# Design review: a nanobody against a bacterial DUF433 protein

The target was a bacterial DUF433 domain-containing protein, and its sequence here may represent just one domain. The site centred on the strand from valine to aspartate in its middle region, together with neighbouring loops and helices. The binder was a 123-residue nanobody (VHH), numbered sequentially along the chain rather than by an antibody scheme.

Target sequence: MTQLLRLAQVDSERVETMLNTLWNSYPGLLGELAIAAVDQEQLSVDKCAEILKISTDEVDRRLLEFRKRTIKEDYDWAVVVDRDSSIAKLAESSVAVWEIVREYRKLGSVERLTETFPSLPKSELAAALVYAEQHPAEIEDQISKYESILRKKRSEYPFMK

Starting nanobody: DVQLVESGGGLVQPGGSLRLSCAASGFTISDYTTGWFRQAPGKEREFIGAIRASDGSIFYAVSEWGRFTISRDNSKNTLYLQMNSLRPEDTAVYYCAASSDTSSLRPRRYQYWGQGTLVTVSS

Predicted structure:
């Protein structure tokens, strides 16, 4: 297993070939290795979906479940509340959970969130999504308040869209 | 010598309030990220909240939000924890801690710890 993941660090086609070989010999093991390889950026979401014969949405779902387990073990304090604002934020970066969720709704995966948040670890992005699942009304209220402010500013300055 | 000394612990009835103090010596408290933790018997140490040194922002663990307030008095070089609406499950040894990492709240970054003060919440 470790050799397969190390080879994937070098060449994604070699990882694909190795996973297809495992599929033919040990199909029950393939799913766990493929998700771990995607998490380590050794296999693409698209190729993982093709190999496992599942949708990319299902790959994203399994990745999120995998990361939830990891963040629970390592970062019980990953999300904190800012006293002044009462807003939940990532402890290390002070990025608000509602900002991450708003972008996640547009982009659909933690992988794509790195386009907006390139310095944030994927495990911390996942922790923000876990918090939002536990506090959906709070996060929705914060997003709605922000969107209301944007609508007001666009109406005051229509040429600045 | 860097030292943190907690005080103010004791026995309090459910619904009561208590203010803990953490006197720092050997360093300027505002140069360090400082925070409060607690440990109940048989449980793991639990983060309560902290003041980040780099910008003075105050953060609380989600589970502790609403009843506890952290503050500091830089002129007295002292960190405080105000605890309100106390419950029997708040019974624990309370620790203050300091980290030279001015930005991280990560528990493993705290190098300096007080010896703790016991808070017992019981009828």

Nothing was measured in a laboratory: all structures were predicted, and each outcome reflects how the computed interface scored.

In the starting design, the binder's Ile58 and Tyr60 made backbone-to-backbone hydrogen bonds with target Arg83 and Val81, respectively. Binder Phe59, Val62 and Trp65 packed along the same stretch, while binder Phe47, Arg106 and Pro107 gathered around target Trp77. Further hydrogen bonds joined binder Arg52 to target Ser94 and binder Ser104 to target Glu92.

Every edit was made in the binder. Each mutant was built from, and compared with, the baseline, meaning the best design up to that point.

## 1. L105E

The CDR3 edit L105E scored far below the starting design. Leu105 had only grazed target Val80, Ala91 and Glu92, yet with glutamate there the binder could not be placed with confidence. A carboxylate was probably a poor match for two nonpolar side chains and another acid.

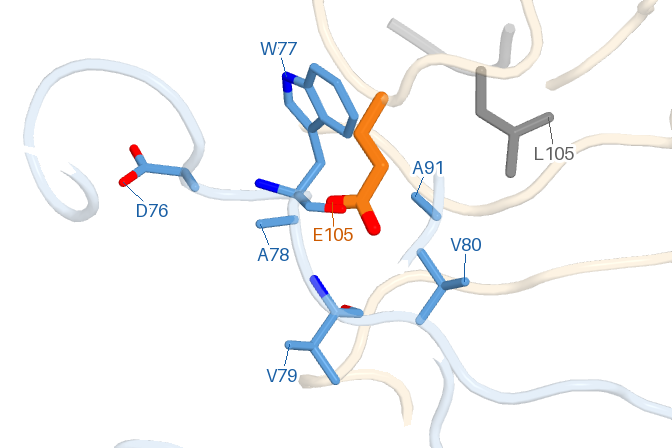
L105E laid onto the earlier design's pose, with the old side chain in gray, the new one in orange and target residues including Trp77, Val80 and Ala91 in blue. Here and below, any dashes link polar atoms that lie close in one sampled model; the description keeps to bonds found in a majority of the models.

## 2. R52T

R52T, in CDR2, ranked lower than the baseline. Arg52 had hydrogen-bonded to target Ser94, whereas the mutant gave no reliable docking arrangement. Threonine can also donate a hydrogen bond, but it was likely too short to reach this target loop.

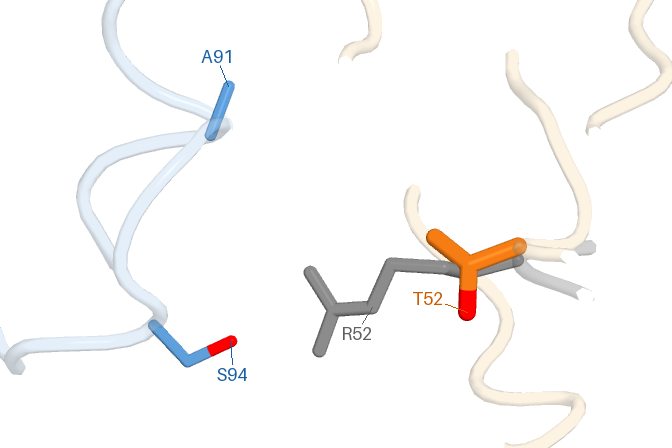
R52T beside target Ala91 and Ser94.

## 3. R106K

With R106K in CDR3, the mutant ranked higher and became the baseline. Arg106 had rested against target Trp77; lysine kept that contact and also met target Glu92. Its slimmer, still positive side chain may have fitted more easily between the indole ring and the acidic residue.

In this new model, binder Leu105 also settled against target Ala91 and hydrogen-bonded through its own backbone to Glu92, while binder Arg52 added a bond to the Ala91 backbone.

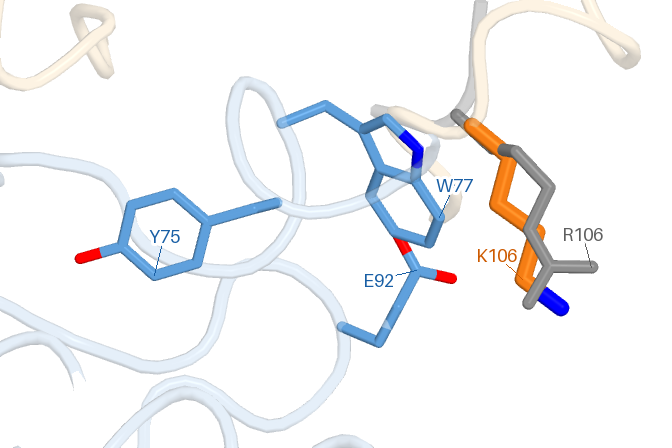
R106K with target Tyr75, Trp77 and Glu92.

## 4. L105I

L105I exchanged the CDR3 leucine for its isomer and ranked far worse than the baseline. Isoleucine still touched target Ala91 and also packed against Val80, but the backbone hydrogen bond to target Glu92 was gone. Branching next to the backbone may have shifted the loop, which would suggest that shape mattered here beyond size and hydrophobicity.

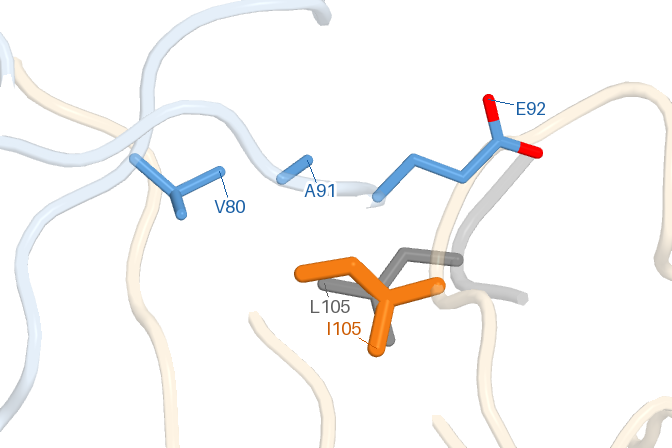
L105I among target Val80, Ala91 and Glu92.

## 5. I58L

The CDR2 mutant I58L scored far below the baseline. Ile58 had both packed against target Arg83 and paired with its backbone, and the leucine version yielded no trustworthy complex. Beta-branched residues such as isoleucine favor extended strands, so the original side chain plausibly held the backbone in position for that pairing.

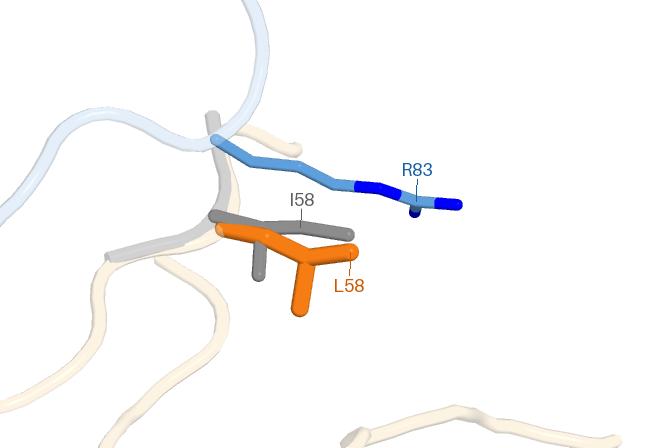
I58L next to target Arg83.

## 6. L105Y

Placing an aromatic ring in CDR3 through L105Y left the mutant ranked far lower. Leucine had provided packing against target Ala91 and a backbone bond to Glu92; with tyrosine, the binder's position was uncertain. The long, rigid phenol may have been too much for the space beside this loop.

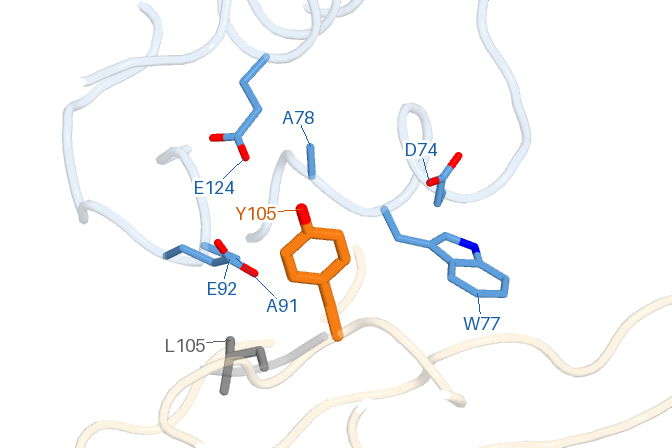
L105Y with target residues including Trp77, Ala78, Ala91 and Glu92.

## 7. P107F

P107F, also in CDR3, ranked far worse than the baseline. Phenylalanine lay against target Trp77 as proline had, and the binder's Phe37 gained a contact with that ring, but binder Lys106 lost its own. The added aromatic packing apparently did not compensate for disturbing the arrangement around the tryptophan, or for removing proline's restraint on the loop.

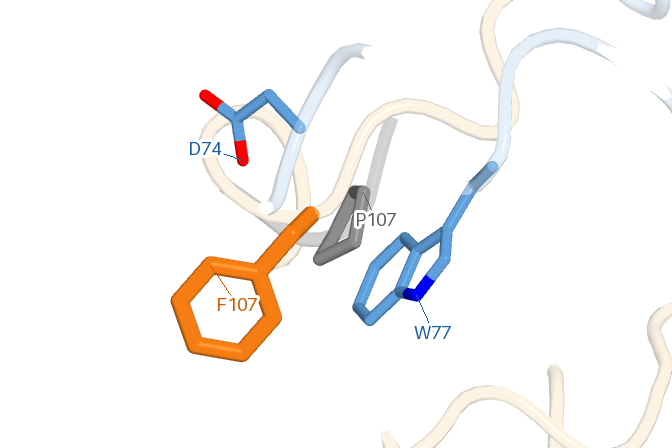
P107F near target Asp74 and Trp77.

## 8. K106I

The K106I mutant scored below the baseline, so lysine stayed at this CDR3 position. Isoleucine retained the contact with target Glu92 but not with Trp77, and neighbouring binder Leu105 lost its backbone bond to Glu92. A short, branched, uncharged side chain seemed unable to span both target residues as lysine did.

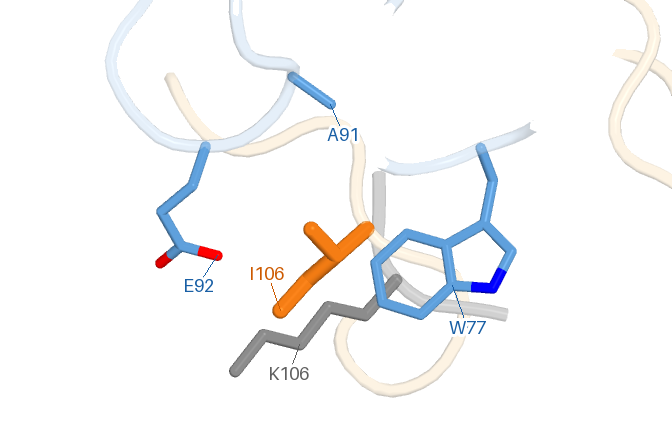
K106I with target Trp77, Ala91 and Glu92.

## 9. P107R

Replacing the CDR3 proline with arginine, P107R, gave a lower-ranking mutant. Arginine contacted target Asp76 in place of Trp77, and binder Lys106 again came away from the tryptophan. Both replacements of Pro107 thus cost the same neighbouring contact, consistent with proline setting the loop's shape. Proximity to an acid may explain why arginine did less harm than phenylalanine.

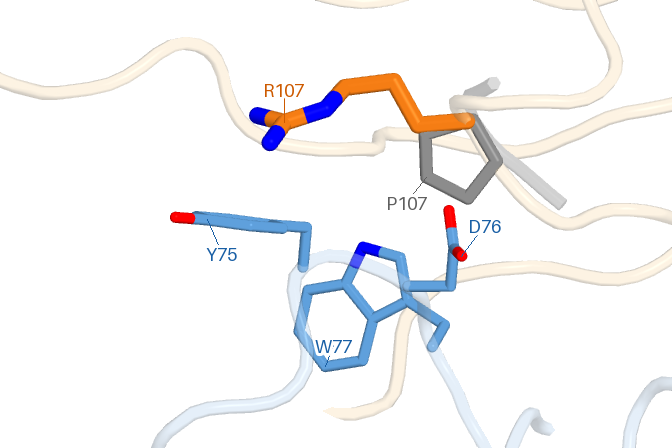
P107R alongside target Tyr75, Asp76 and Trp77.

## 10. R52K

R52K ranked about level with the baseline and was not carried forward. In CDR2, arginine had hydrogen-bonded to both target Ser94 and the backbone of Ala91. Lysine kept only the Ala91 bond, while binder Leu105 picked up a contact with target Val80. The Ser94 bond therefore looked dispensable, provided a long, positive donor still reached the loop.

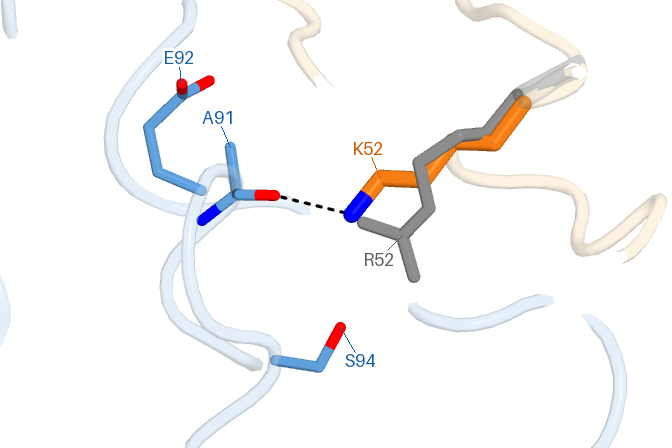
R52K facing target Ala91, Glu92 and Ser94.

## 11. F59L

The CDR2 edit F59L scored much the same as the baseline, which remained unchanged. Leucine covered target Val80 and Asp82 just as phenylalanine had. This suggested that nonpolar packing across the strand did not require an aromatic ring.

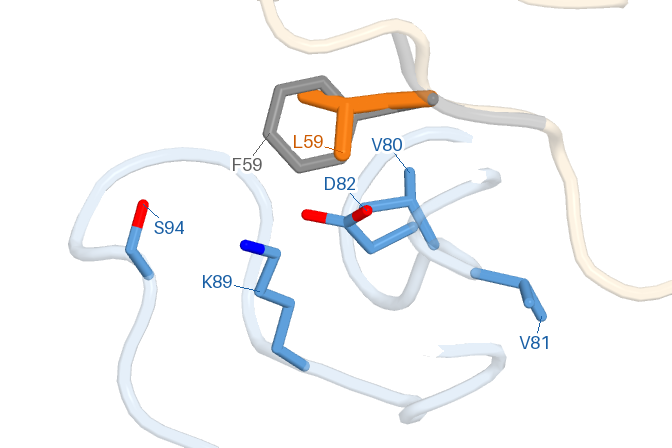
F59L with target residues including Val80, Val81 and Asp82.

## 12. R52G

Removing the CDR2 side chain with R52G made the mutant rank far lower. Glycine had nothing to replace arginine's bonds to target Ala91 and Ser94, and no dependable binding mode emerged. Together with threonine and lysine, this pointed to a need for reach and probably charge at position 52. Extra backbone flexibility may have added to the penalty.

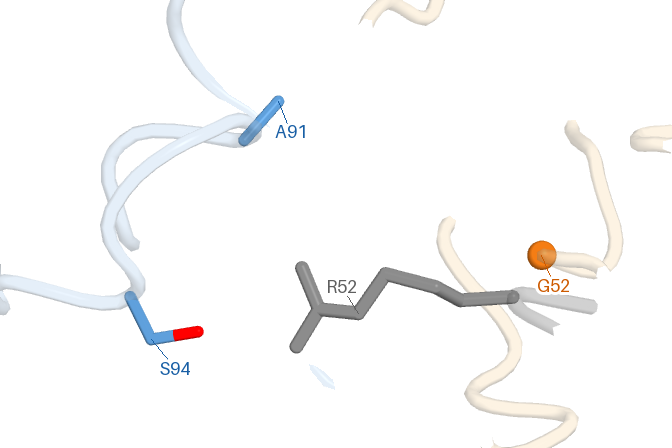
R52G opposite target Ala91 and Ser94.

## 13. L105F

L105F scored far below the baseline. Where the CDR3 leucine had engaged target Ala91 and Glu92, phenylalanine left the prediction without a convincing placement. Since phenylalanine lacks tyrosine's hydroxyl and fared similarly, the bulky ring was the likelier problem in both mutants.

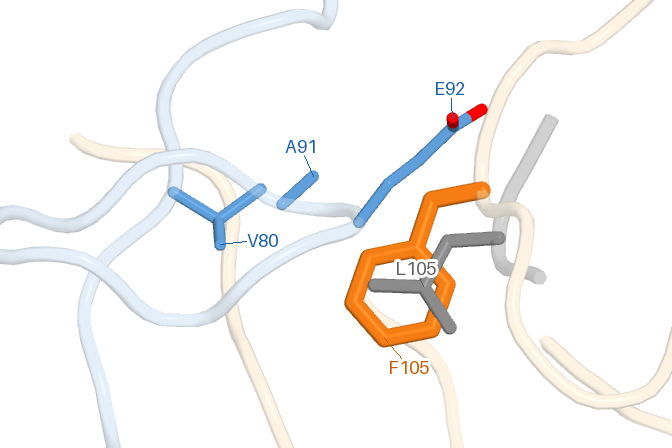
L105F beside target Val80, Ala91 and Glu92.

## 14. F59M

F59M, in CDR2, scored above the baseline and was carried forward alongside R106K. Methionine lay across target Val80 and Asp82, the same partners as phenylalanine and leucine, so the contacts alone did not explain the gain. Its flexible, unbranched chain may have followed the strand's surface more closely than either.

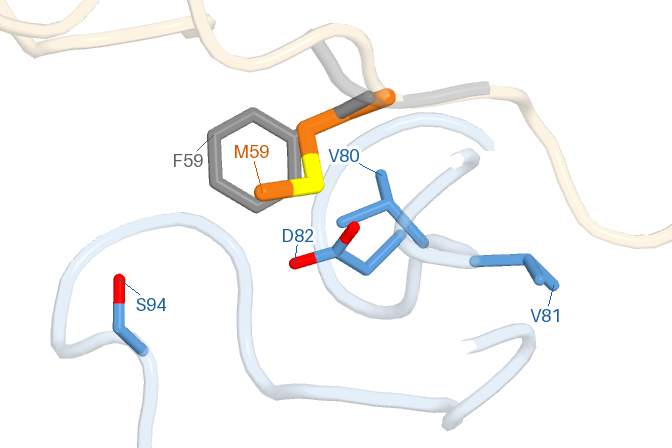
F59M with target Val80, Val81, Asp82 and Ser94.

## 15. L105G

The CDR3 mutant L105G ranked far worse than the new baseline. Leucine had still packed against target Ala91 and bonded through its backbone to Glu92, whereas the glycine complex could not be modelled confidently. Glycine can in principle make the same backbone bond, so the leucine side chain probably served both to fill space and to steady the loop.

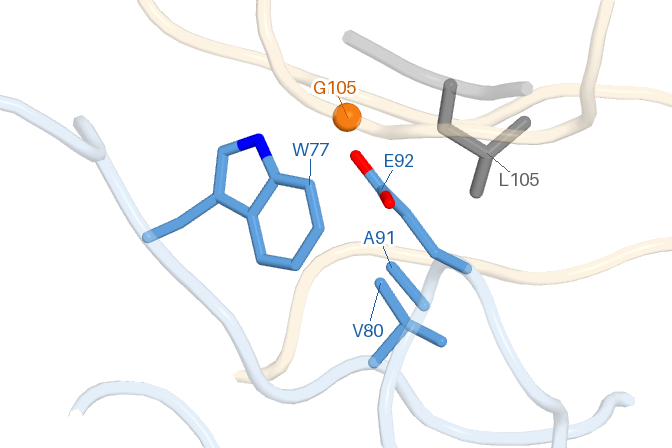
L105G with target Trp77, Val80, Ala91 and Glu92.

## The resulting design

The best design was F59M/R106K. It ranked far higher than the starting nanobody, although its interface was predicted with only moderate confidence and actual binding remained untested.

Final nanobody: DVQLVESGGGLVQPGGSLRLSCAASGFTISDYTTGWFRQAPGKEREFIGAIRASDGSIMYAVSEWGRFTISRDNSKNTLYLQMNSLRPEDTAVYYCAASSDTSSLKPRRYQYWGQGTLVTVSS

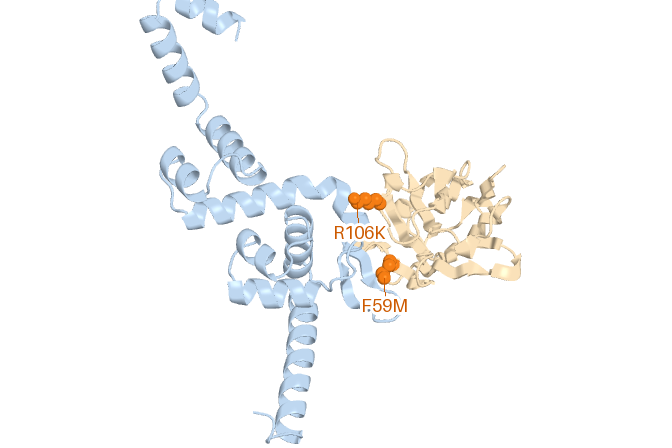
The whole final complex, with the target in pale blue, the binder in pale orange and the F59M/R106K side chains as orange spheres.

## What this target wants from a binder

The predictions favored backbone pairing with target Val81 and Arg83, supplied by binder Tyr60 and Ile58, with isoleucine strongly preferred over leucine at 58. Between them, position 59 accepted each nonpolar side chain tried over target Val80 and Asp82, and methionine ranked best. The binder's framework extended this surface: Val62 met target Val79 and Tyr131, Trp65 met Val81, Arg83 and Ser86, and Phe47 met Asp76 and Trp77. These framework positions were never edited, nor was binder Ser104, which bonded to target Glu92, so their preferences remained unknown.

At the target loop from Ala91 to Ser94, the models favored a long, positive donor at binder position 52, either arginine or lysine, and specifically leucine at 105. Around target Trp77, they preferred binder Lys106, which also reached Glu92, followed by Pro107.

The changes to avoid, on these predictions, were short side chains at 52, isoleucine at 106, phenylalanine or arginine at 107, and acidic, aromatic, beta-branched or absent side chains at 105. Even swaps between leucine and isoleucine carried large computed penalties at 58 and 105, both positions where the binder's backbone bonded to the target.